# Refining a Helical Minibinder Against a DUF4177 Domain

The target was a DUF4177 domain-containing protein from Brevibacillus. Its binding site was a largely helical surface, where aromatic and aliphatic side chains lay among arginines, histidines and flanking loops. A 72-residue minibinder covered this site with two helices.

Target sequence: MEKAIVFYKTRGKDQDEINQRQQTINEFISKKGWQLSKVVHDLEEFNGELLSGDYQYSVLYNTTDIRDFMERTHVYIINIRQGMKIYSAFLNMDITPAHLRKKFGVKLSTNNEDQRKN

Starting binder sequence: NSLAEFFFYYFDNFIEVLKLLIKDLEEWIEKVKEMIKKPKSSENLEELKDQLEYLYEFKEDVKEELKKWQAK

Co-folded model of the target and the binder:
């Protein structure tokens, strides 16, 4: 079963809004048939989970969850390097930069294979 | 380590990364514009408008960064 890691910010949101966002994400992942493996609300923790190689998908509530240009670009590139795809549950949309992935994804994956696995 | 190689490769090709990201952003913007035509609720519409505004800002940020890198 393919695994998803979830990120959305909770700072400044009341519990009803947090619950609604989590419900939207749960419904999205359920329709895809993926396992919701972990929900994180801290960007540093999210990047660490992306780098773990444990997931096939990352899911944001919305694209605005990462406002800073460089932070967003790094998240996209990390997803591409890990062979992952990234989605917005709110937009119900694959937000993986497809042109970037086509150009850099295979080459970055080849570099990753230099590390041996069991 | 593979993380260090990943970031090094990314910066070596940053102009092309930025150009491709603009192309991807243009596609995302068009999709959100289509969604705005058939919103699910007034609350949904407001959030879609925020998304569209943010995507335009993101595209402008990428263009500005591209200009900086091309001027080097």
């Amino acid at each position: 079963m393919e695994k998803a890691i979830v990120f959305y910010k909770t700072r400044g949101k009341d519990q009803d809004e947090i619950n609604q966002r989590q419900q939207t994400i749960n419904e999205f992942i359920s329709k895809k048939g993926w396992q919701l493996s972990k929900v994180v609300h801290d960007l540093e923790e999210f990047n660490g989970e992306l780098l773990s190689g444990d997931y096939q998908y990352s899911v944001l509530y919305n694209t605005t969850d990462i406002r800073d240009f460089m932070e967003r670009t790094h998240v996209y590139i990390i997803n591409i390097r890990q062979g992952m795809k990234i989605y917005s549950a709110f937009l119900n949309m694959d937000i993986t930069p497809a042109h970037l992935r086509k150009k850099f994804g295979v080459k970055l994956s080849t570099n990753n294979e230099d590390q041996r696995k069991n | 380590n593979s993380l260090a190689e990943f970031f090094f490769y990314y910066f070596d090709n940053f102009i092309e990364v930025l150009k491709l990201l603009i192309k991807d952003l243009e596609e995302w913007i068009e999709k959100v514009k289509e969604m705005i035509k058939k919103p699910k609720s007034s609350e949904n519409l407001e959030e879609l408008k925020d998304q569209l505004e943010y995507l335009y800002e993101f595209k402008e940020d990428v263009k500005e960064e591209l200009k900086k890198w091309q001027a080097k």

All structures and binding changes were computed from modelled interfaces, not measured. In each round, mutations were made to the template, the best design so far.

## Round 1: E65R

E65R left predicted binding unchanged and was not kept. Glu65, on the binder's second helix, lay against target Phe69, and arginine did the same. The contact probably depended more on the side chain's hydrocarbon stem than on its charge.

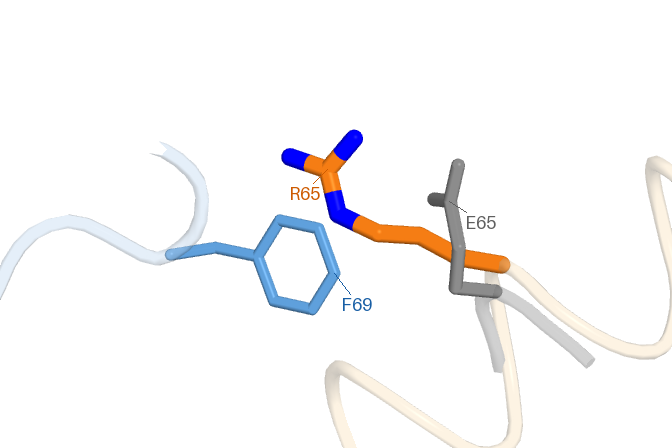
E65R is shown beside target Phe69, with the old side chain in gray, the new one in orange and target residues in blue. Each close-up shows one of several predicted models, with close polar atoms joined by dashes; the text counts only contacts that most of the models share.

## Round 2: Y54D

Y54D was predicted to boost binding greatly and became the template. Tyr54, on the second helix, had rested against target Thr63, Thr64, Arg67 and Arg72, hydrogen bonding to Arg72 and the Ile66 backbone. Aspartate formed salt bridges with both arginines and a hydrogen bond to Thr63, while binder Asp50 also paired with Arg67. A compact carboxylate apparently suited this positively charged patch better than a bulky ring.

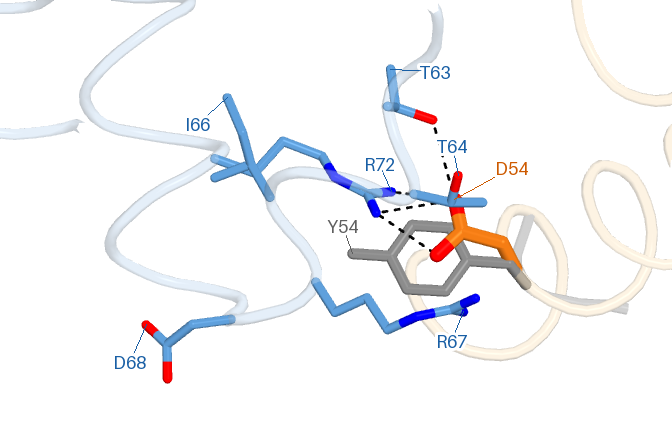
Y54D is shown with target Thr63, Thr64, Ile66, Arg67, Asp68 and Arg72.

## Round 3: L20M

With L20M, predicted affinity held steady, so leucine stayed. Leu20, on the first helix, touched target His99, Leu100, Lys103 and Phe104. Methionine, similarly hydrophobic but more flexible, reached all but Phe104, suggesting that this last contact was dispensable.

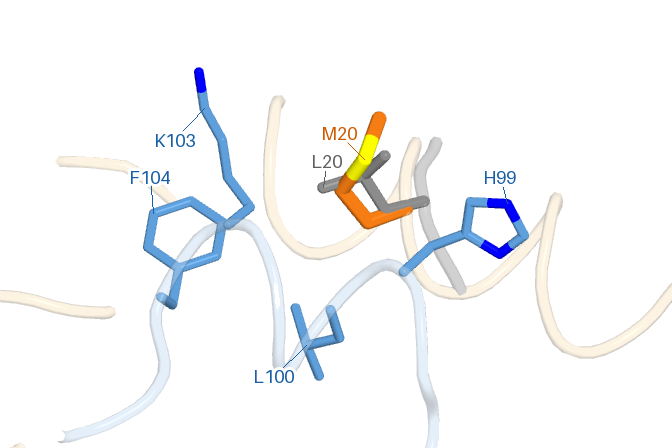
L20M is shown with target His99, Leu100, Lys103 and Phe104.

## Round 4: F11Y/Q51T

F11Y/Q51T improved predicted binding, and both mutations entered the template. Phe11, on the first helix, had made no lasting contact, whereas tyrosine met target Met70 and hydrogen bonded to His74. On the second helix, Thr51 preserved glutamine's contact with target Leu91 but hydrogen bonded to Asn62 instead of Thr63. Binder Asp54 also lost its bond to Thr63. Either mutation could have supplied the gain.

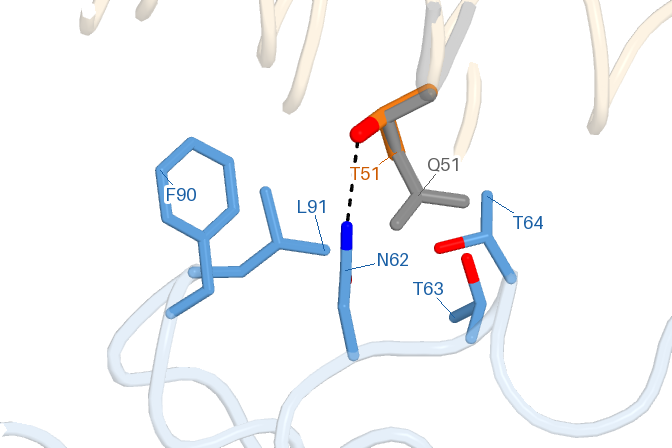
Q51T is shown with target Asn62, Thr63, Thr64, Phe90 and Leu91.

## Round 5: F58L

Predicted affinity decreased with F58L, which was discarded. Phe58, on the second helix, spanned target Phe69, Arg72 and Tyr76. Leucine no longer reached Tyr76, although binder Leu21 picked up a contact there. A broad aromatic face probably filled this space better than a smaller branched chain.

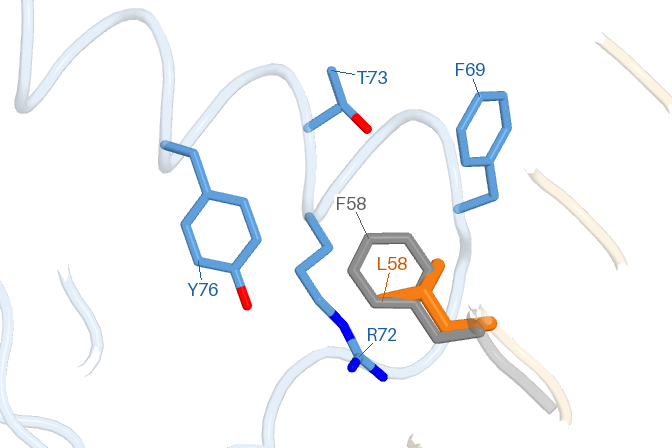
F58L is shown with target Phe69, Arg72, Thr73 and Tyr76.

## Round 6: L3E/W28A

L3E/W28A made no appreciable difference to predicted binding, and the template stood. On the first helix, residue 3 traded target Leu51 and Arg81 for His74. Alanine gave up all of Trp28's contacts, with target Tyr76, Met93, Ile95 and Pro97. The contacts did not explain why removing so large a ring was tolerated.

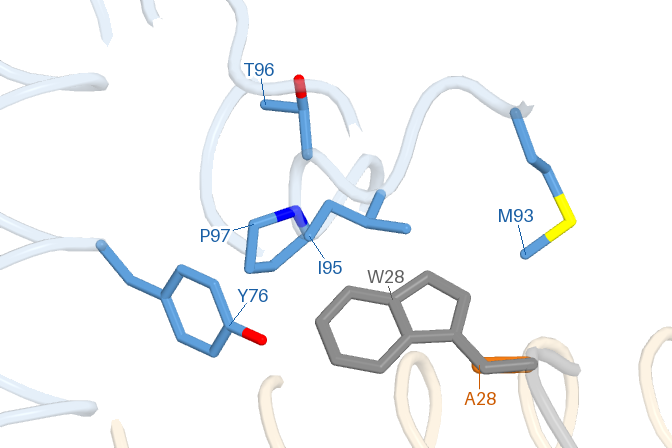
W28A is shown with target Tyr76, Met93, Ile95, Thr96 and Pro97.

## Round 7: L20F/F58W

Predicted binding was unchanged by L20F/F58W, and neither mutation was retained. Binder Phe20 kept target His99, Leu100 and Lys103 but missed Phe104, as methionine had. Binder Trp58 lost Phe69 while holding Arg72 and Tyr76. Set beside F58L, this suggested that an aromatic ring reaching Tyr76 mattered at position 58.

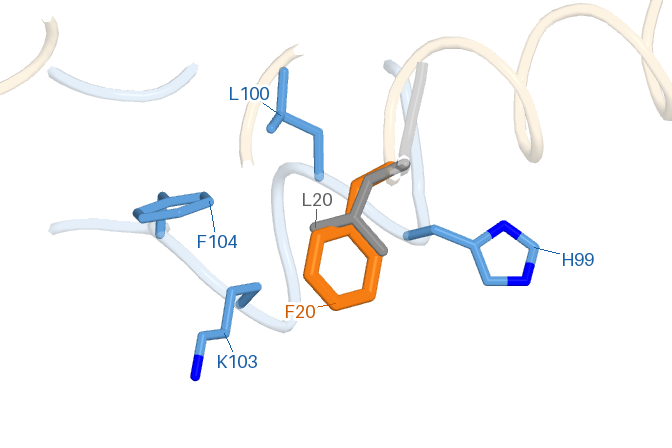
L20F is shown with target His99, Leu100, Lys103 and Phe104.

## Round 8: F6A/L20R

F6A/L20R left predicted affinity level and was set aside. Phe6, on the first helix, had touched target Ile77, Arg81 and Leu108; alanine retained only Arg81. Binder Arg20 lay along His99, Leu100 and Lys103 and hydrogen bonded to the His99 backbone. Its long stem may have stood in for leucine, although the two mutations could also have offset each other.

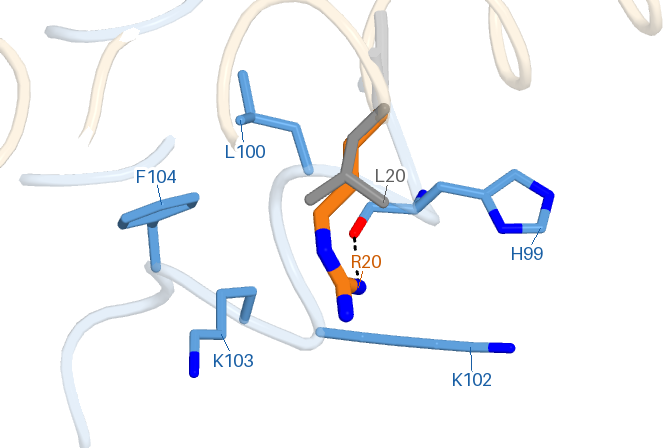
L20R is shown with target His99, Leu100, Lys102, Lys103 and Phe104.

## Round 9: Y9F/E60A

Predicted affinity increased with Y9F/E60A, and the pair was carried forward. Tyr9, on the first helix, had contacted target Phe104 and Leu108. Without the hydroxyl, the ring settled against Ile77, Arg81 and Phe104, and binder Tyr10 gained a hydrogen bond to target His74. A less polar ring plausibly suited this mostly hydrophobic patch. Residue 60 made no persistent target contact in either form, but alanine might have stabilized the second helix.

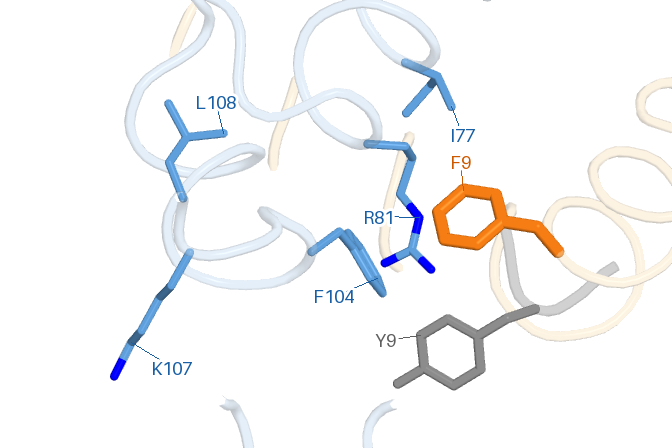
Y9F is shown with target Ile77, Arg81, Phe104, Lys107 and Leu108.

## Round 10: F58M/E65D

F58M/E65D was predicted to diminish binding sharply and was dropped. Like leucine, binder Met58 touched target Phe69 and Arg72 but not Tyr76. The shorter Asp65 still met Phe69, while binder Tyr10 lost its hydrogen bond to His74. Removing the ring was a likely cause, though E65D may have contributed.

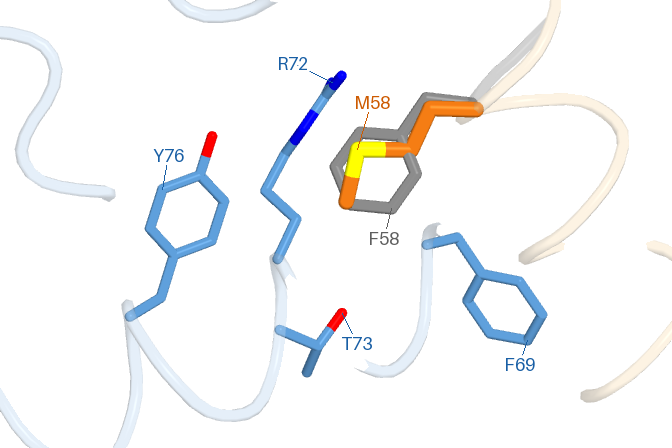
F58M is shown with target Phe69, Arg72, Thr73 and Tyr76.

## Round 11: F6M/W28I

After F6M/W28I, predicted binding remained about the same, and so the template was kept. Binder Phe6 had covered target Leu51, His74, Ile77, Ile78 and Arg81, but methionine touched only Ile77. Binder Ile28 retained only Ile95. New contacts elsewhere, including binder Leu21 with target Tyr76, may have compensated. Together with the alanine variants, this suggested that neither ring was essential.

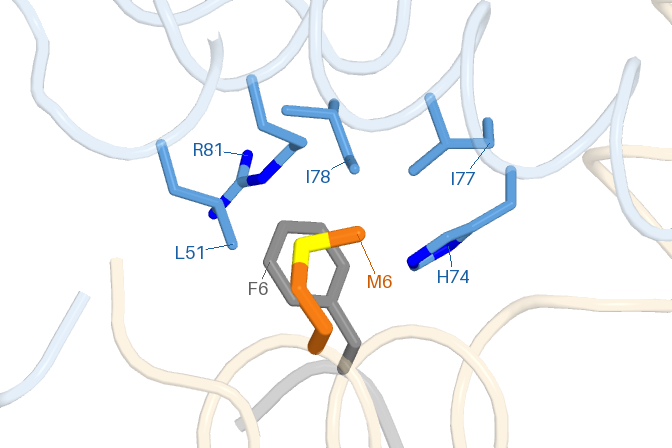
F6M is shown with target Leu51, His74, Ile77, Ile78 and Arg81.

## Round 12: F9Y/K23R

F9Y/K23R reduced predicted binding and was not adopted. Restoring the hydroxyl at binder position 9 left the ring touching only target Phe104, and binder Tyr10 lost contact with His74. Arg23, on the first helix, met target His99 just as lysine had. Position 9 was therefore the likelier cause, consistent with round 9, though it was never changed alone.

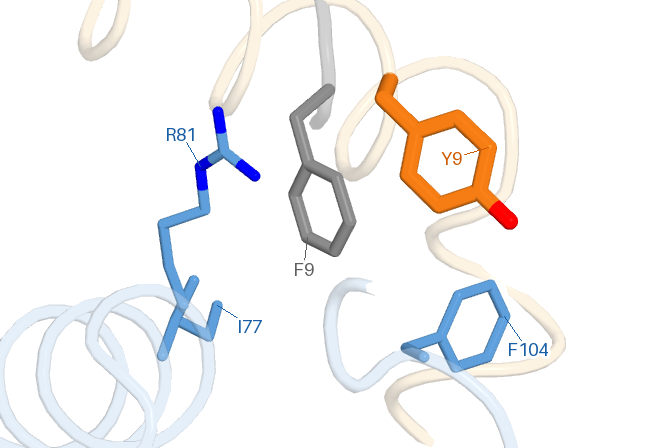
F9Y is shown with target Ile77, Arg81 and Phe104.

## Round 13: L20S

L20S lowered predicted affinity, so the template kept leucine. Serine touched target His99 and Leu100 but fell short of Lys103. Binder Glu16 formed a salt bridge with that lysine, while Phe9 lost target Ile77 and Tyr10 lost His74. Since methionine, phenylalanine and arginine all reached Lys103 in tolerated variants, position 20 seemed to need size more than a particular chemistry.

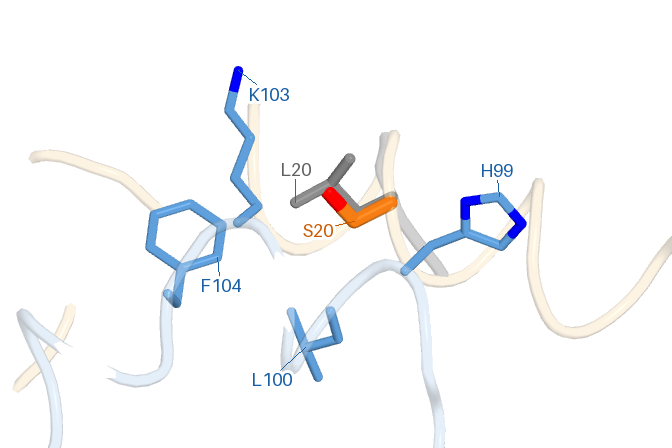
L20S is shown with target His99, Leu100, Lys103 and Phe104.

## Round 14: Y10S/L20S

Predicted binding was reduced by Y10S/L20S, and the pair was rejected. Tyr10, on the first helix, had rested on target His74 and Ile77 and hydrogen bonded to the histidine; serine made no stable contact. Binder Ser20 again missed Lys103. Because L20S alone was already unfavorable, the cost of Y10S remained uncertain.

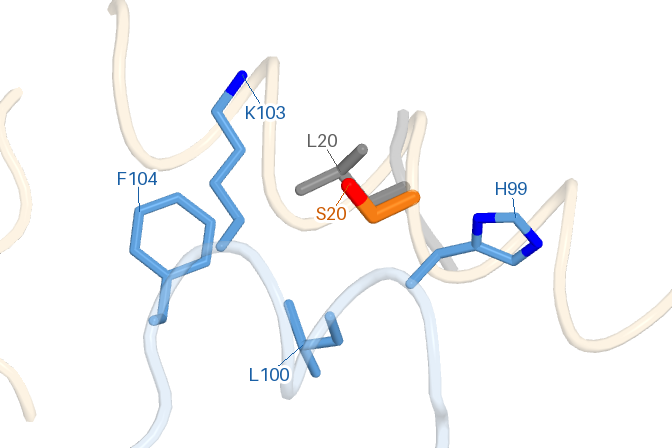
L20S, here paired with Y10S, is shown with target His99, Leu100, Lys103 and Phe104.

## Round 15: T51I/F58D

With T51I/F58D, predicted affinity decreased steeply, and the template was retained. Binder Ile51 touched target Asn62, Phe90 and Leu91 but could not make threonine's hydrogen bond. Binder Asp58 formed a salt bridge with Arg72 yet lost Phe69 and Tyr76. A carboxylate, helpful at position 54, was probably a poor fit among these rings, although the lost hydrogen bond may also have mattered.

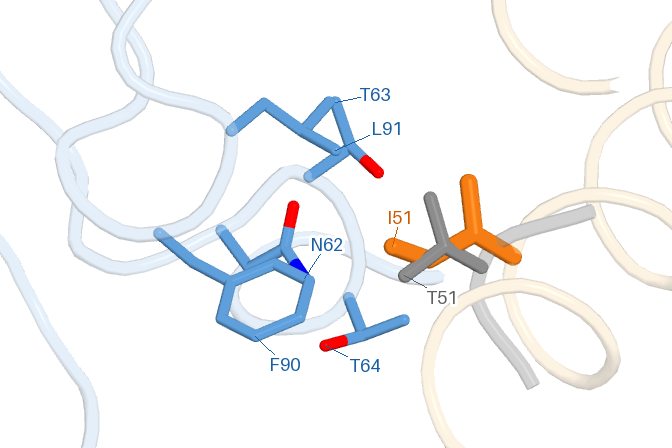
T51I is shown with target Asn62, Thr63, Thr64, Phe90 and Leu91.

## Round 16: F9M/L20S

F9M/L20S was predicted to diminish binding and was not kept. Binder Met9 maintained none of phenylalanine's contacts with target Ile77, Arg81 and Phe104. Ser20 once more missed Lys103, and binder Tyr10 lost His74. The serine could have accounted for the decline, leaving methionine's share unresolved.

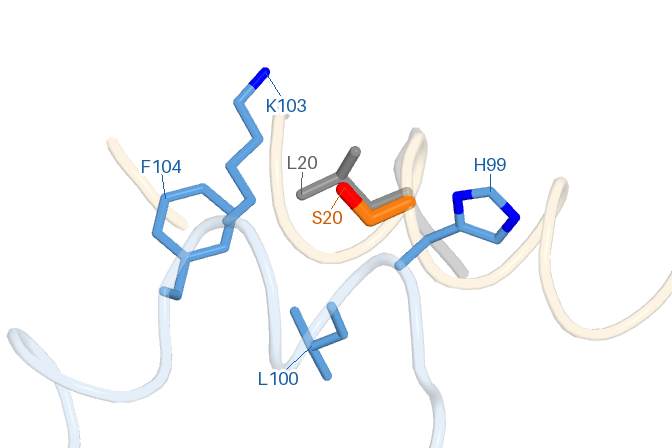
L20S, here paired with F9M, is shown with target His99, Leu100, Lys103 and Phe104.

## The Best Design

The best design, from round 9, carried Y9F/F11Y/Q51T/Y54D/E60A. Its interface was modelled with confidence, and its predicted binding was greatly improved over the start.

Final binder sequence: NSLAEFFFFYYDNFIEVLKLLIKDLEEWIEKVKEMIKKPKSSENLEELKDTLEDLYEFKADVKEELKKWQAK

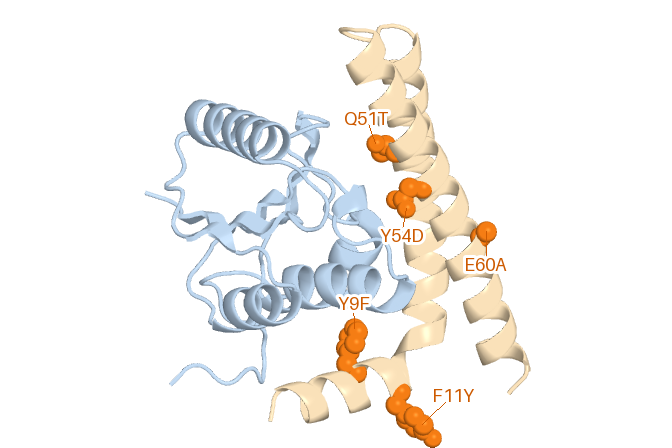
The final complex is shown with the target in pale blue, the binder in pale orange and the side chains that differ from the start as orange spheres.

## What the Target Wanted

On the binder's second helix, the predictions favored aspartate at position 54, facing target Arg67 and Arg72, and an aromatic ring at 58, reaching Tyr76. On the first helix, they favored a sizeable side chain at 20, along target His99, Leu100 and Lys103. With less certainty, they favored phenylalanine at 9, against Ile77 and Phe104, and threonine at 51, hydrogen bonding to Asn62.

Binder Tyr10 bonded to target His74, and Asp24 to the backbone from Ala98 to Leu100, but neither was tested alone. Tyr11 had no steady contact in the final model. Binder positions 6 and 28 tolerated smaller residues in paired mutations, and 65 tolerated charge reversal.

The predictions argued against tyrosine at 54, serine at 20 and non-aromatic residues at 58, and probably against a ring hydroxyl at 9.